Interviewer: A lone tryptophan sits on a helix in the binding site of our target, a Staphylococcus pathogenicity island protein.

The target reads: MNQQKLEILTLISYQLRKSVNDQYESYEHTVTENGKETTYQVNREQHLEEVMKWATQQLKNNFEIGE

The starting nanobody reads: EVQLVESGGGLVQPGGSLRLSCAASGFLSIKYSHIHWVRRAPGKGEELVARINPGSGATYYADSVKGRFTISADISKNTAYLQMNSLRVEDTAVYYCARDFTFGDITYSLKYLDHWGQGTLVTVSS

Co-folded model of the target and the binder:
Amino acid sequence: MNQQKLEILTLISYQLRKSVNDQYESYEHTVTENGKETTYQVNREQHLEEVMKWATQQLKNNFEIGE
Amino acid sequence: EVQLVESGGGLVQPGGSLRLSCAASGFLSIKYSHIHWVRRAPGKGEELVARINPGSGATYYADSVKGRFTISADISKNTAYLQMNSLRVEDTAVYYCARDFTFGDITYSLKYLDHWGQGTLVTVSS
């Protein structure tokens, strides 16, 4: 396994553990769109969904997991 | 084992300059992070001063420092920097660096950050 793939797995593992260990009821997510930053308040369920979507995409993109 | 160590603080006259460093260590390169500079003046809360995503190069600056401060990063040294020019008395504060790890295009606000340095004092005074 090359170094970049190991780094990506490490990042995924960190974000999953952080999501389980952090028990905030709400989060503030800031995103950049067309050069502007917009901050959204999201609940824990929405936050966890964003983390899981991101993690799944990383696995698909970097490890050829299509299923 | 994520650690952040700030350095470069000190006493400087108004109009002067300082360069702060934030040396990161831990399990991942800062290219997978946002690095934040946050300051706390006596009797005041935390103020986000600047932020960088070293992987993308994206930056943010508070209005109070735009045009005077520049955030940068050197991924090979795992270090972020804050160049502070045209310093004013109101810039006096303890400056902290803080780190989150990226997931997608999302940045956490300061209250959700787990990794903070010990801070470095900047005093701007005649």

What holds them together?

Designer: All structures and outcomes here are computed, with no experimental check. Numbering runs sequentially along each chain. The binder's CDR1 lies against a target helix, CDR2 meets target Glu37, and CDR3 spans helices and a strand, reaching that tryptophan, Trp54.

Interviewer: What's your best estimate: does F103L with Y112H strengthen, weaken or preserve binding?

Designer: Preserves it, by this estimate. In CDR3, Leu103 keeps target Gln15, Val51 and Trp54 but lets go of His47 and Glu50. Binder His112 still rests against target Tyr24 and Tyr27, without tyrosine's hydrogen bond to the Ser26 backbone. The start remains the running best.

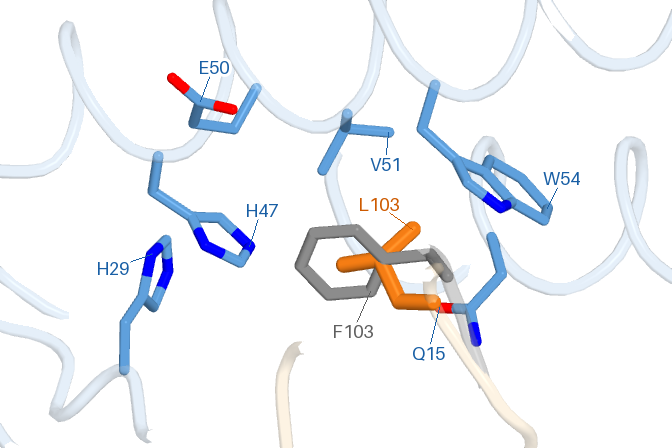
F103L is shown near target Gln15, Val51 and Trp54, with the old side chain gray, the new one orange and target residues blue. These views use one predicted model apiece and draw its polar contacts as dashes; only those that persist from model to model count as bonds in the text.

Interviewer: Does a candidate with F27V and R51I gain or lose affinity?

Designer: It loses a great deal of predicted affinity. Binder Phe27 had covered target Thr10 and Tyr14, while binder Arg51 formed a salt bridge with target Glu37. The candidate cannot be placed reliably, and either loss could be responsible.

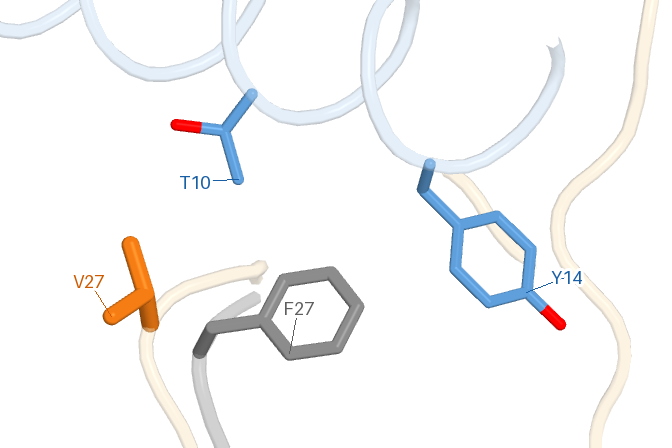
F27V is shown with target Thr10 and Tyr14.

Interviewer: Are T102L, T107V and Y112H likely to strengthen binding?

Designer: Yes, that is the prediction, and this becomes the running best. Binder positions 102 and 107 keep their backbone hydrogen bonds to target Gln15 and Thr30, respectively, which need no threonine hydroxyl. Binder His112 again gives up the bond to target Ser26. The contacts don't explain the gain.

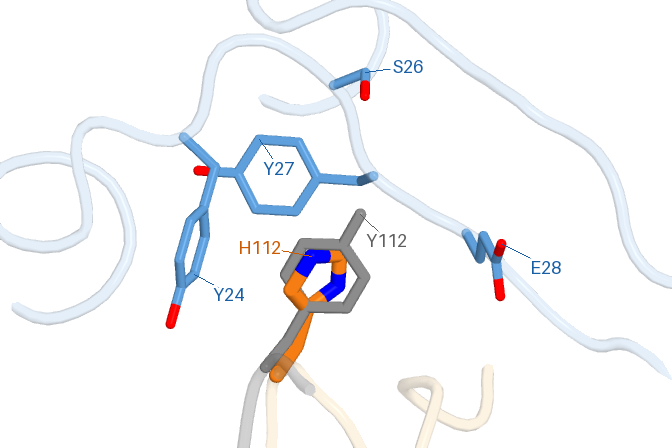
Y112H is shown with target Tyr24, Ser26 and Tyr27.

Interviewer: Does F103L with Y108L hurt binding?

Designer: No, it is predicted to help, and both carry forward. Binder Leu103 holds target Gln15, Val51 and Trp54, giving up His29, His47 and Glu50. Binder Leu108 keeps target His47 but loses tyrosine's contact with Lys18 and hydrogen bond to Gln15. Smaller hydrophobic groups may fit better together here.

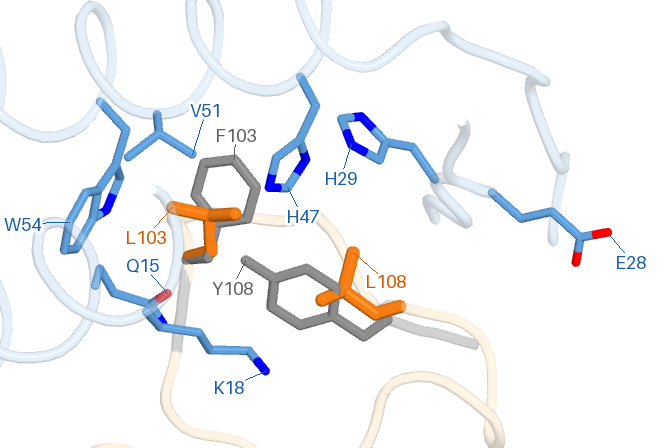
F103L and Y108L are shown with target Gln15, Lys18, His47 and Trp54.

Interviewer: Is binding lost with F27R and K31E?

Designer: No, it's predicted to be preserved, and the running best stands. In CDR1, Arg27 gives up the ring's contacts with target Thr10 and Tyr14 and only grazes Glu7. Binder Glu31 loses lysine's faint contact with that same glutamate. Binder Phe27 therefore seems replaceable in this setting.

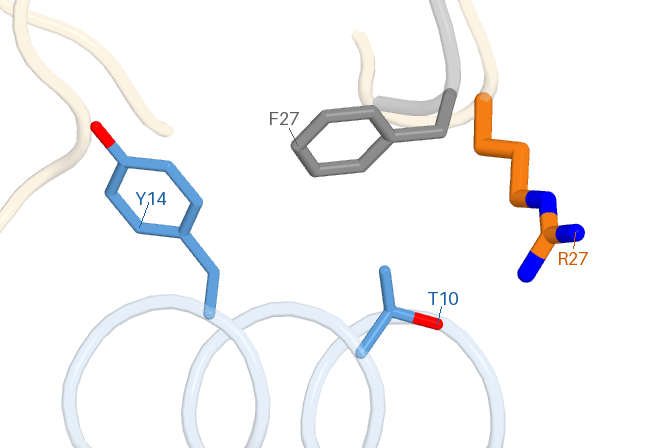
F27R is shown with target Thr10 and Tyr14.

Interviewer: What's the verdict on L102Y with I106F?

Designer: Unfavorable: weaker predicted binding. Binder Tyr102 keeps the backbone bond to target Gln15, and binder Phe106 adds target His47 to its neighbors His29 and Glu50. The rings may be too bulky, though the contacts show no clear cause.

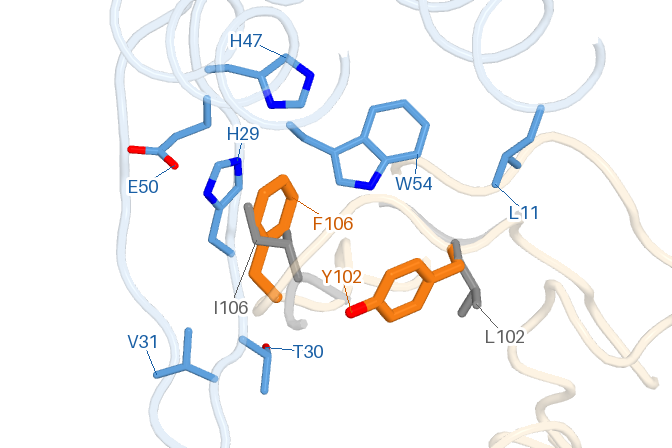
I106F and L102Y are shown with target Leu11, His29, His47 and Glu50.

Interviewer: How do you estimate F101D, L103F and H112Q affect binding?

Designer: They weaken it greatly, by this estimate. Binder Asp101 keeps its backbone bond to target Gln15 but abandons Leu11 and Tyr14. Binder Phe103 reaches more of the target, and Gln112 trades a backbone bond to target Lys18 for a bond to Ser26. Putting a charge beside a hydrophobic patch is my main suspect, but it isn't isolated.

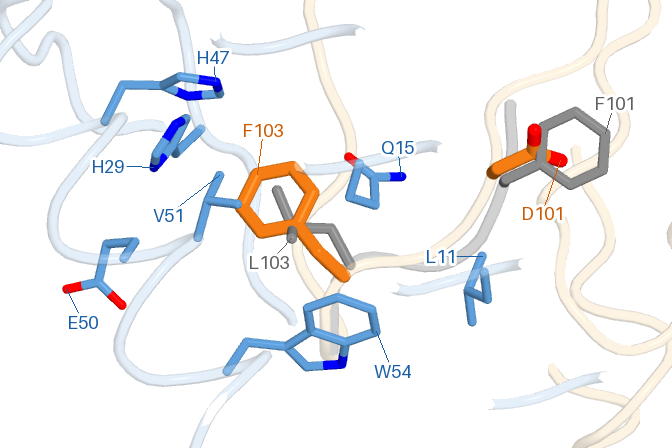
L103F and F101D are shown with target Leu11, Gln15 and Trp54.

Interviewer: Explain whether R51S with I106L gains or loses affinity against the running best.

Designer: It loses heavily in modelled affinity. Binder Ser51 cannot replace arginine's salt bridge to target Glu37, and binder Tyr60 also leaves that glutamate. Binder Leu106 keeps target His29 but loses Glu50. Releasing CDR2's hold plausibly explains much of the drop.

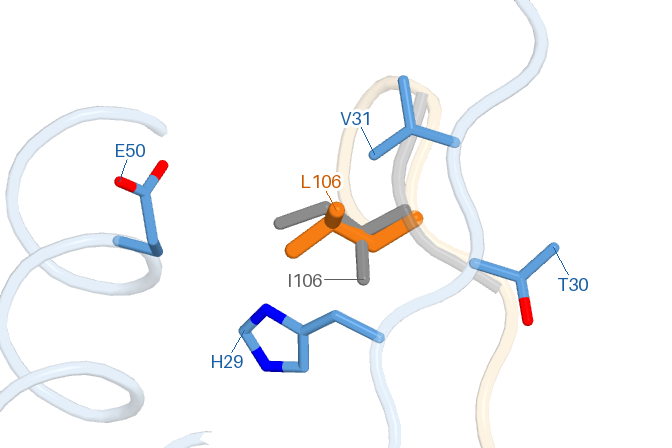
I106L is shown with target His29 and Glu50.

Interviewer: Is Y32M with L108Y likely to strengthen binding?

Designer: No, it probably weakens it, going by the prediction. In CDR1, Met32 touches target Glu7 and Leu11 but lacks the hydroxyl that bonded to Glu7. Binder Tyr108 regains its bond to target Gln15 and adds contact with Lys18 and Tyr27. The lost bond or the returning bulk may outweigh those additions.

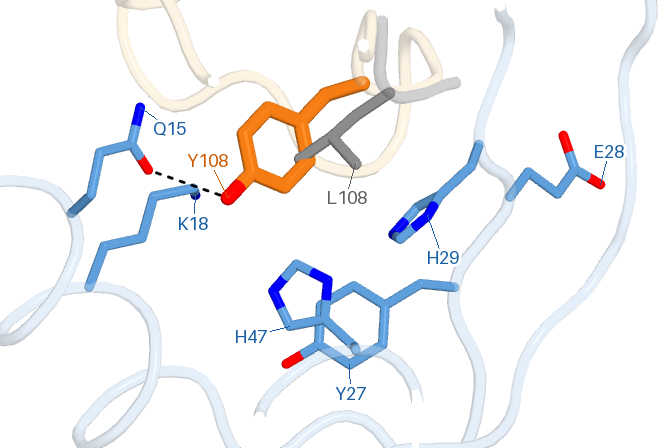
L108Y is shown with target Gln15, Lys18, Tyr27 and His47.

Interviewer: Do L103N and G104V hurt binding?

Designer: Yes, predicted binding suffers badly, and no dependable arrangement emerges. Binder Leu103 had nestled against target Gln15, Val51 and Trp54, with binder Gly104 just brushing the tryptophan. Polar asparagine may suit that greasy surface poorly, and valine may restrict a loop that needs glycine's flexibility.

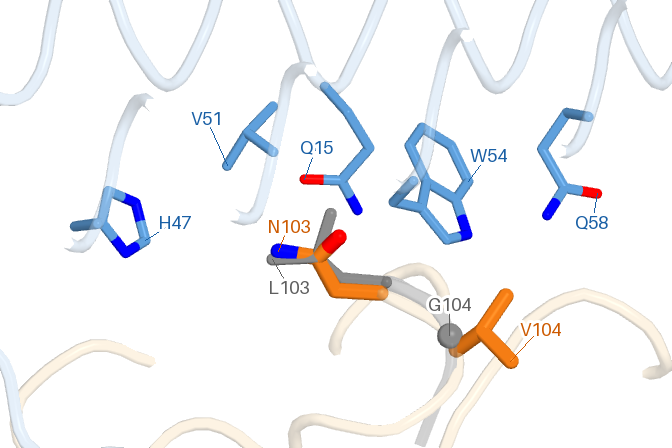
L103N and G104V are shown with target Gln15, Val51 and Trp54.

Interviewer: Is binding lost with S29P and D114P?

Designer: No, a gain is predicted, and both join the running best. In CDR1, Pro29 meets target Glu7, where serine had no lasting contact. In CDR3, Pro114 leans on target Lys18, sacrificing aspartate's salt bridge but removing a negative charge near target Asp22. Binder His112 also loses its backbone bond to that lysine. Reduced repulsion or stiffer loops could more than compensate.

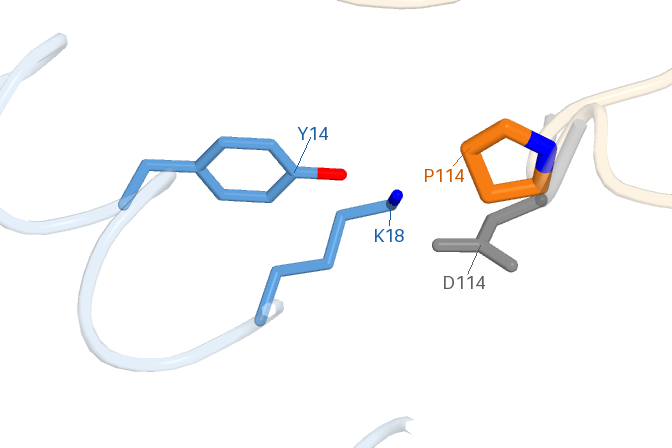
D114P is shown with target Tyr14 and Lys18.

Interviewer: What's the binding verdict on L28Y with P114D?

Designer: Unfavorable: much weaker computed binding. Binder Leu28 had fitted against target Glu7, Thr10 and Leu11; tyrosine holds only Thr10, bonding to its backbone. Binder Phe27 shifts off target Tyr14, suggesting that CDR1 is displaced. Binder Asp114 restores the salt bridge and bonds to target Tyr14, but again sits near target Asp22.

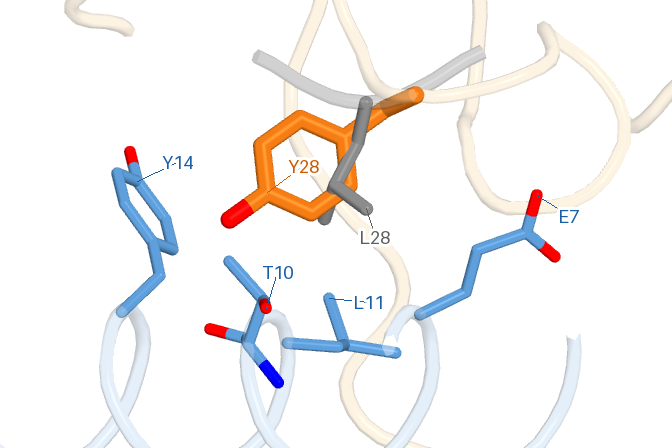
L28Y is shown with target Glu7, Thr10, Leu11 and Tyr14.

Interviewer: Would you estimate that D100E with L103I strengthens, weakens or preserves binding?

Designer: Strengthens, by this estimate, so both are kept. Binder Asp100 had only skimmed target Tyr14 and Lys18, and glutamate makes no consistent contact. Binder Ile103 meets target Gln15, Val51 and Trp54, just as leucine did. Its branching may fit better, but the contacts leave the gain unexplained.

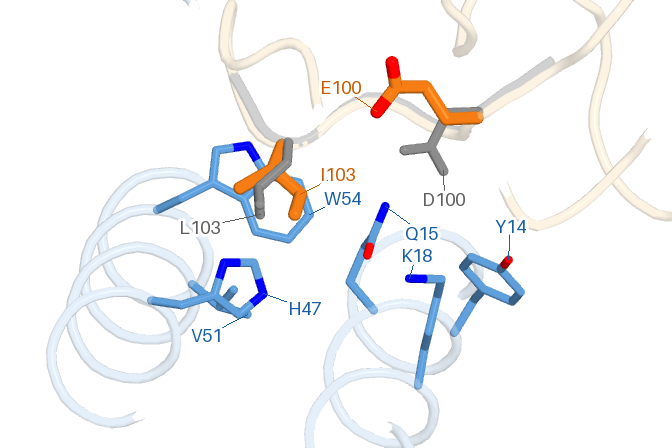
L103I and D100E are shown with target Tyr14, Lys18, Val51 and Trp54.

Interviewer: Does a candidate with G104S, D105S and I106V gain or lose affinity?

Designer: It is predicted to lose a lot. Binder Ser104 bonds to target Glu50 and presses on Trp54, while binder Ser105 stays at the fringe of the strand. The shorter binder Val106 keeps target His29 but loses Val31. Replacing glycine or thinning the hydrophobic contact could cost more than the new bond provides.

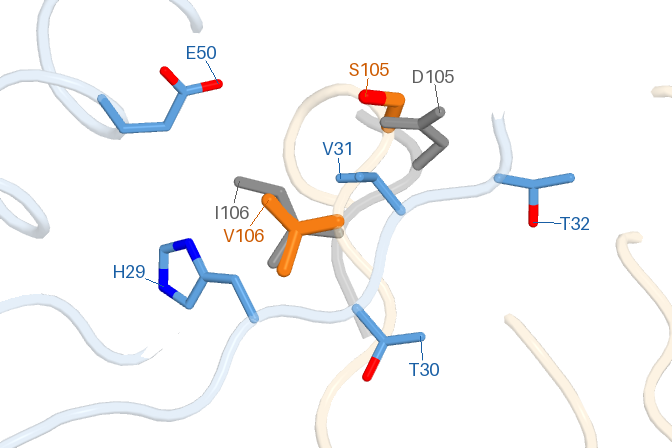
I106V and D105S are shown with target His29, Thr30 and Val31.

Interviewer: Is P29H with R51Y likely to strengthen binding?

Designer: No, it is expected to weaken it sharply. The mutations remove the proline against target Glu7 and the arginine paired with target Glu37, and the candidate has no trustworthy placement. Every replacement of binder Arg51 accompanies a large drop, which suggests its charge matters, though it never changes alone.

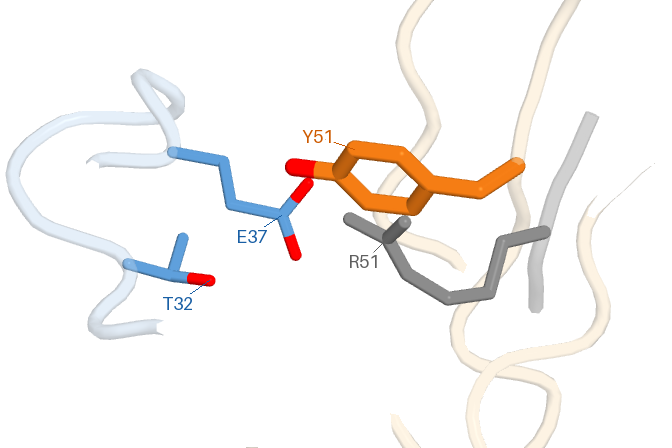
R51Y is shown with target Thr32 and Glu37.

Interviewer: Do I103F, V107T and H112Y hurt binding?

Designer: Yes, restoring these starting residues hurts predicted binding. Binder Phe103 adds target His29 and His47, while binder Thr107 and Tyr112 add hydrogen bonds to the target backbone at Thr30 and Ser26. The richer contacts don't explain the decline; perhaps the ring crowds the site, or the hydroxyls pay too much to shed water.

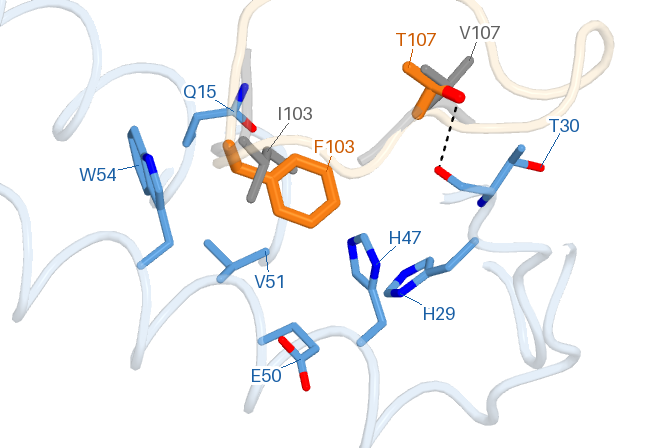
I103F and V107T are shown with target His29, Thr30, His47 and Trp54.

Interviewer: Is binding lost with P29H and V107H?

Designer: Yes, modelled binding declines steeply. Binder His29 scarcely reaches target Glu7, where proline sat against it. Binder His107 keeps the backbone pairing with target Thr30 and also leans on that residue. Losing proline's rigidity or adding bulk beside the strand could be responsible.

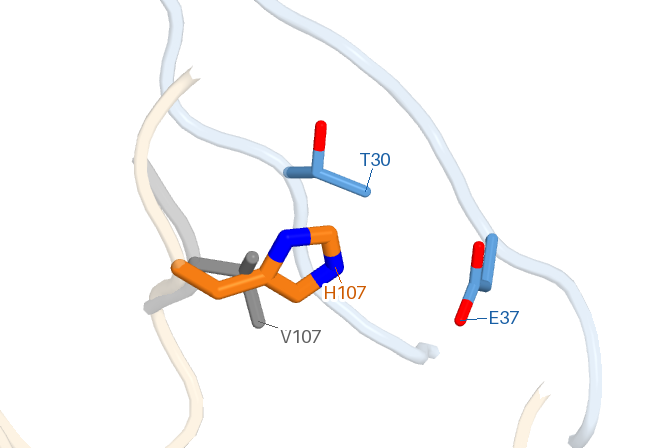
V107H is shown with target Thr30 and Glu37.

Interviewer: Which candidate is best overall?

Designer: The one that adds D100E and L103I. Relative to the start, it carries S29P, D100E, T102L, F103I, T107V, Y108L, Y112H and D114P. Its predicted binding is far better, and its interface is modelled with confidence.

Its sequence is: EVQLVESGGGLVQPGGSLRLSCAASGFLPIKYSHIHWVRRAPGKGEELVARINPGSGATYYADSVKGRFTISADISKNTAYLQMNSLRVEDTAVYYCAREFLIGDIVLSLKHLPHWGQGTLVTVSS

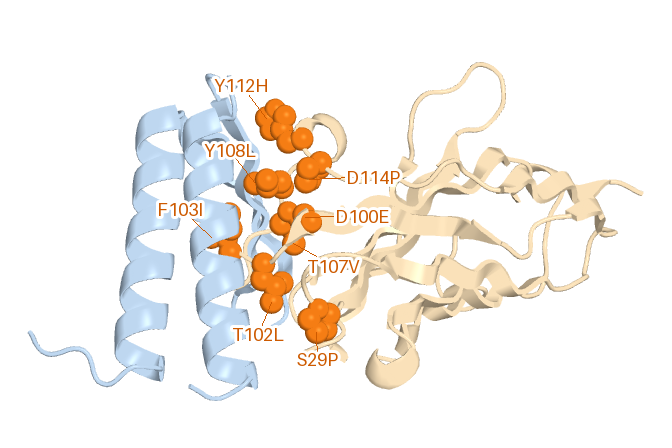
The final complex is shown with the target pale blue, the binder pale orange and side chains that differ from the start as orange spheres.

Interviewer: So what does this target want from a binder?

Designer: Mutations come in groups, so individual preferences are inferences. In CDR3, the predictions favor a branched hydrophobic residue at 103 against target Val51 and Trp54, glycine at 104, and phenylalanine at 101 over target Leu11 and Tyr14. They favor binder Ile106 against target His29 and Val31, Val107 pairing its backbone with target Thr30, His112 against target Tyr24 and Tyr27, and leucines at binder positions 102 and 108.

Around that core, they favor binder Leu28, Pro29 and Tyr32 gathered on target Glu7, positive Arg51 with Tyr60 at target Glu37, and uncharged Pro114 against target Lys18. They argue against polar replacements at binder positions 101 and 103, large rings at 28 and 106, and giving up Arg51 or Gly104, and they give no reason to add bulk or hydrogen bonds merely to make more contact.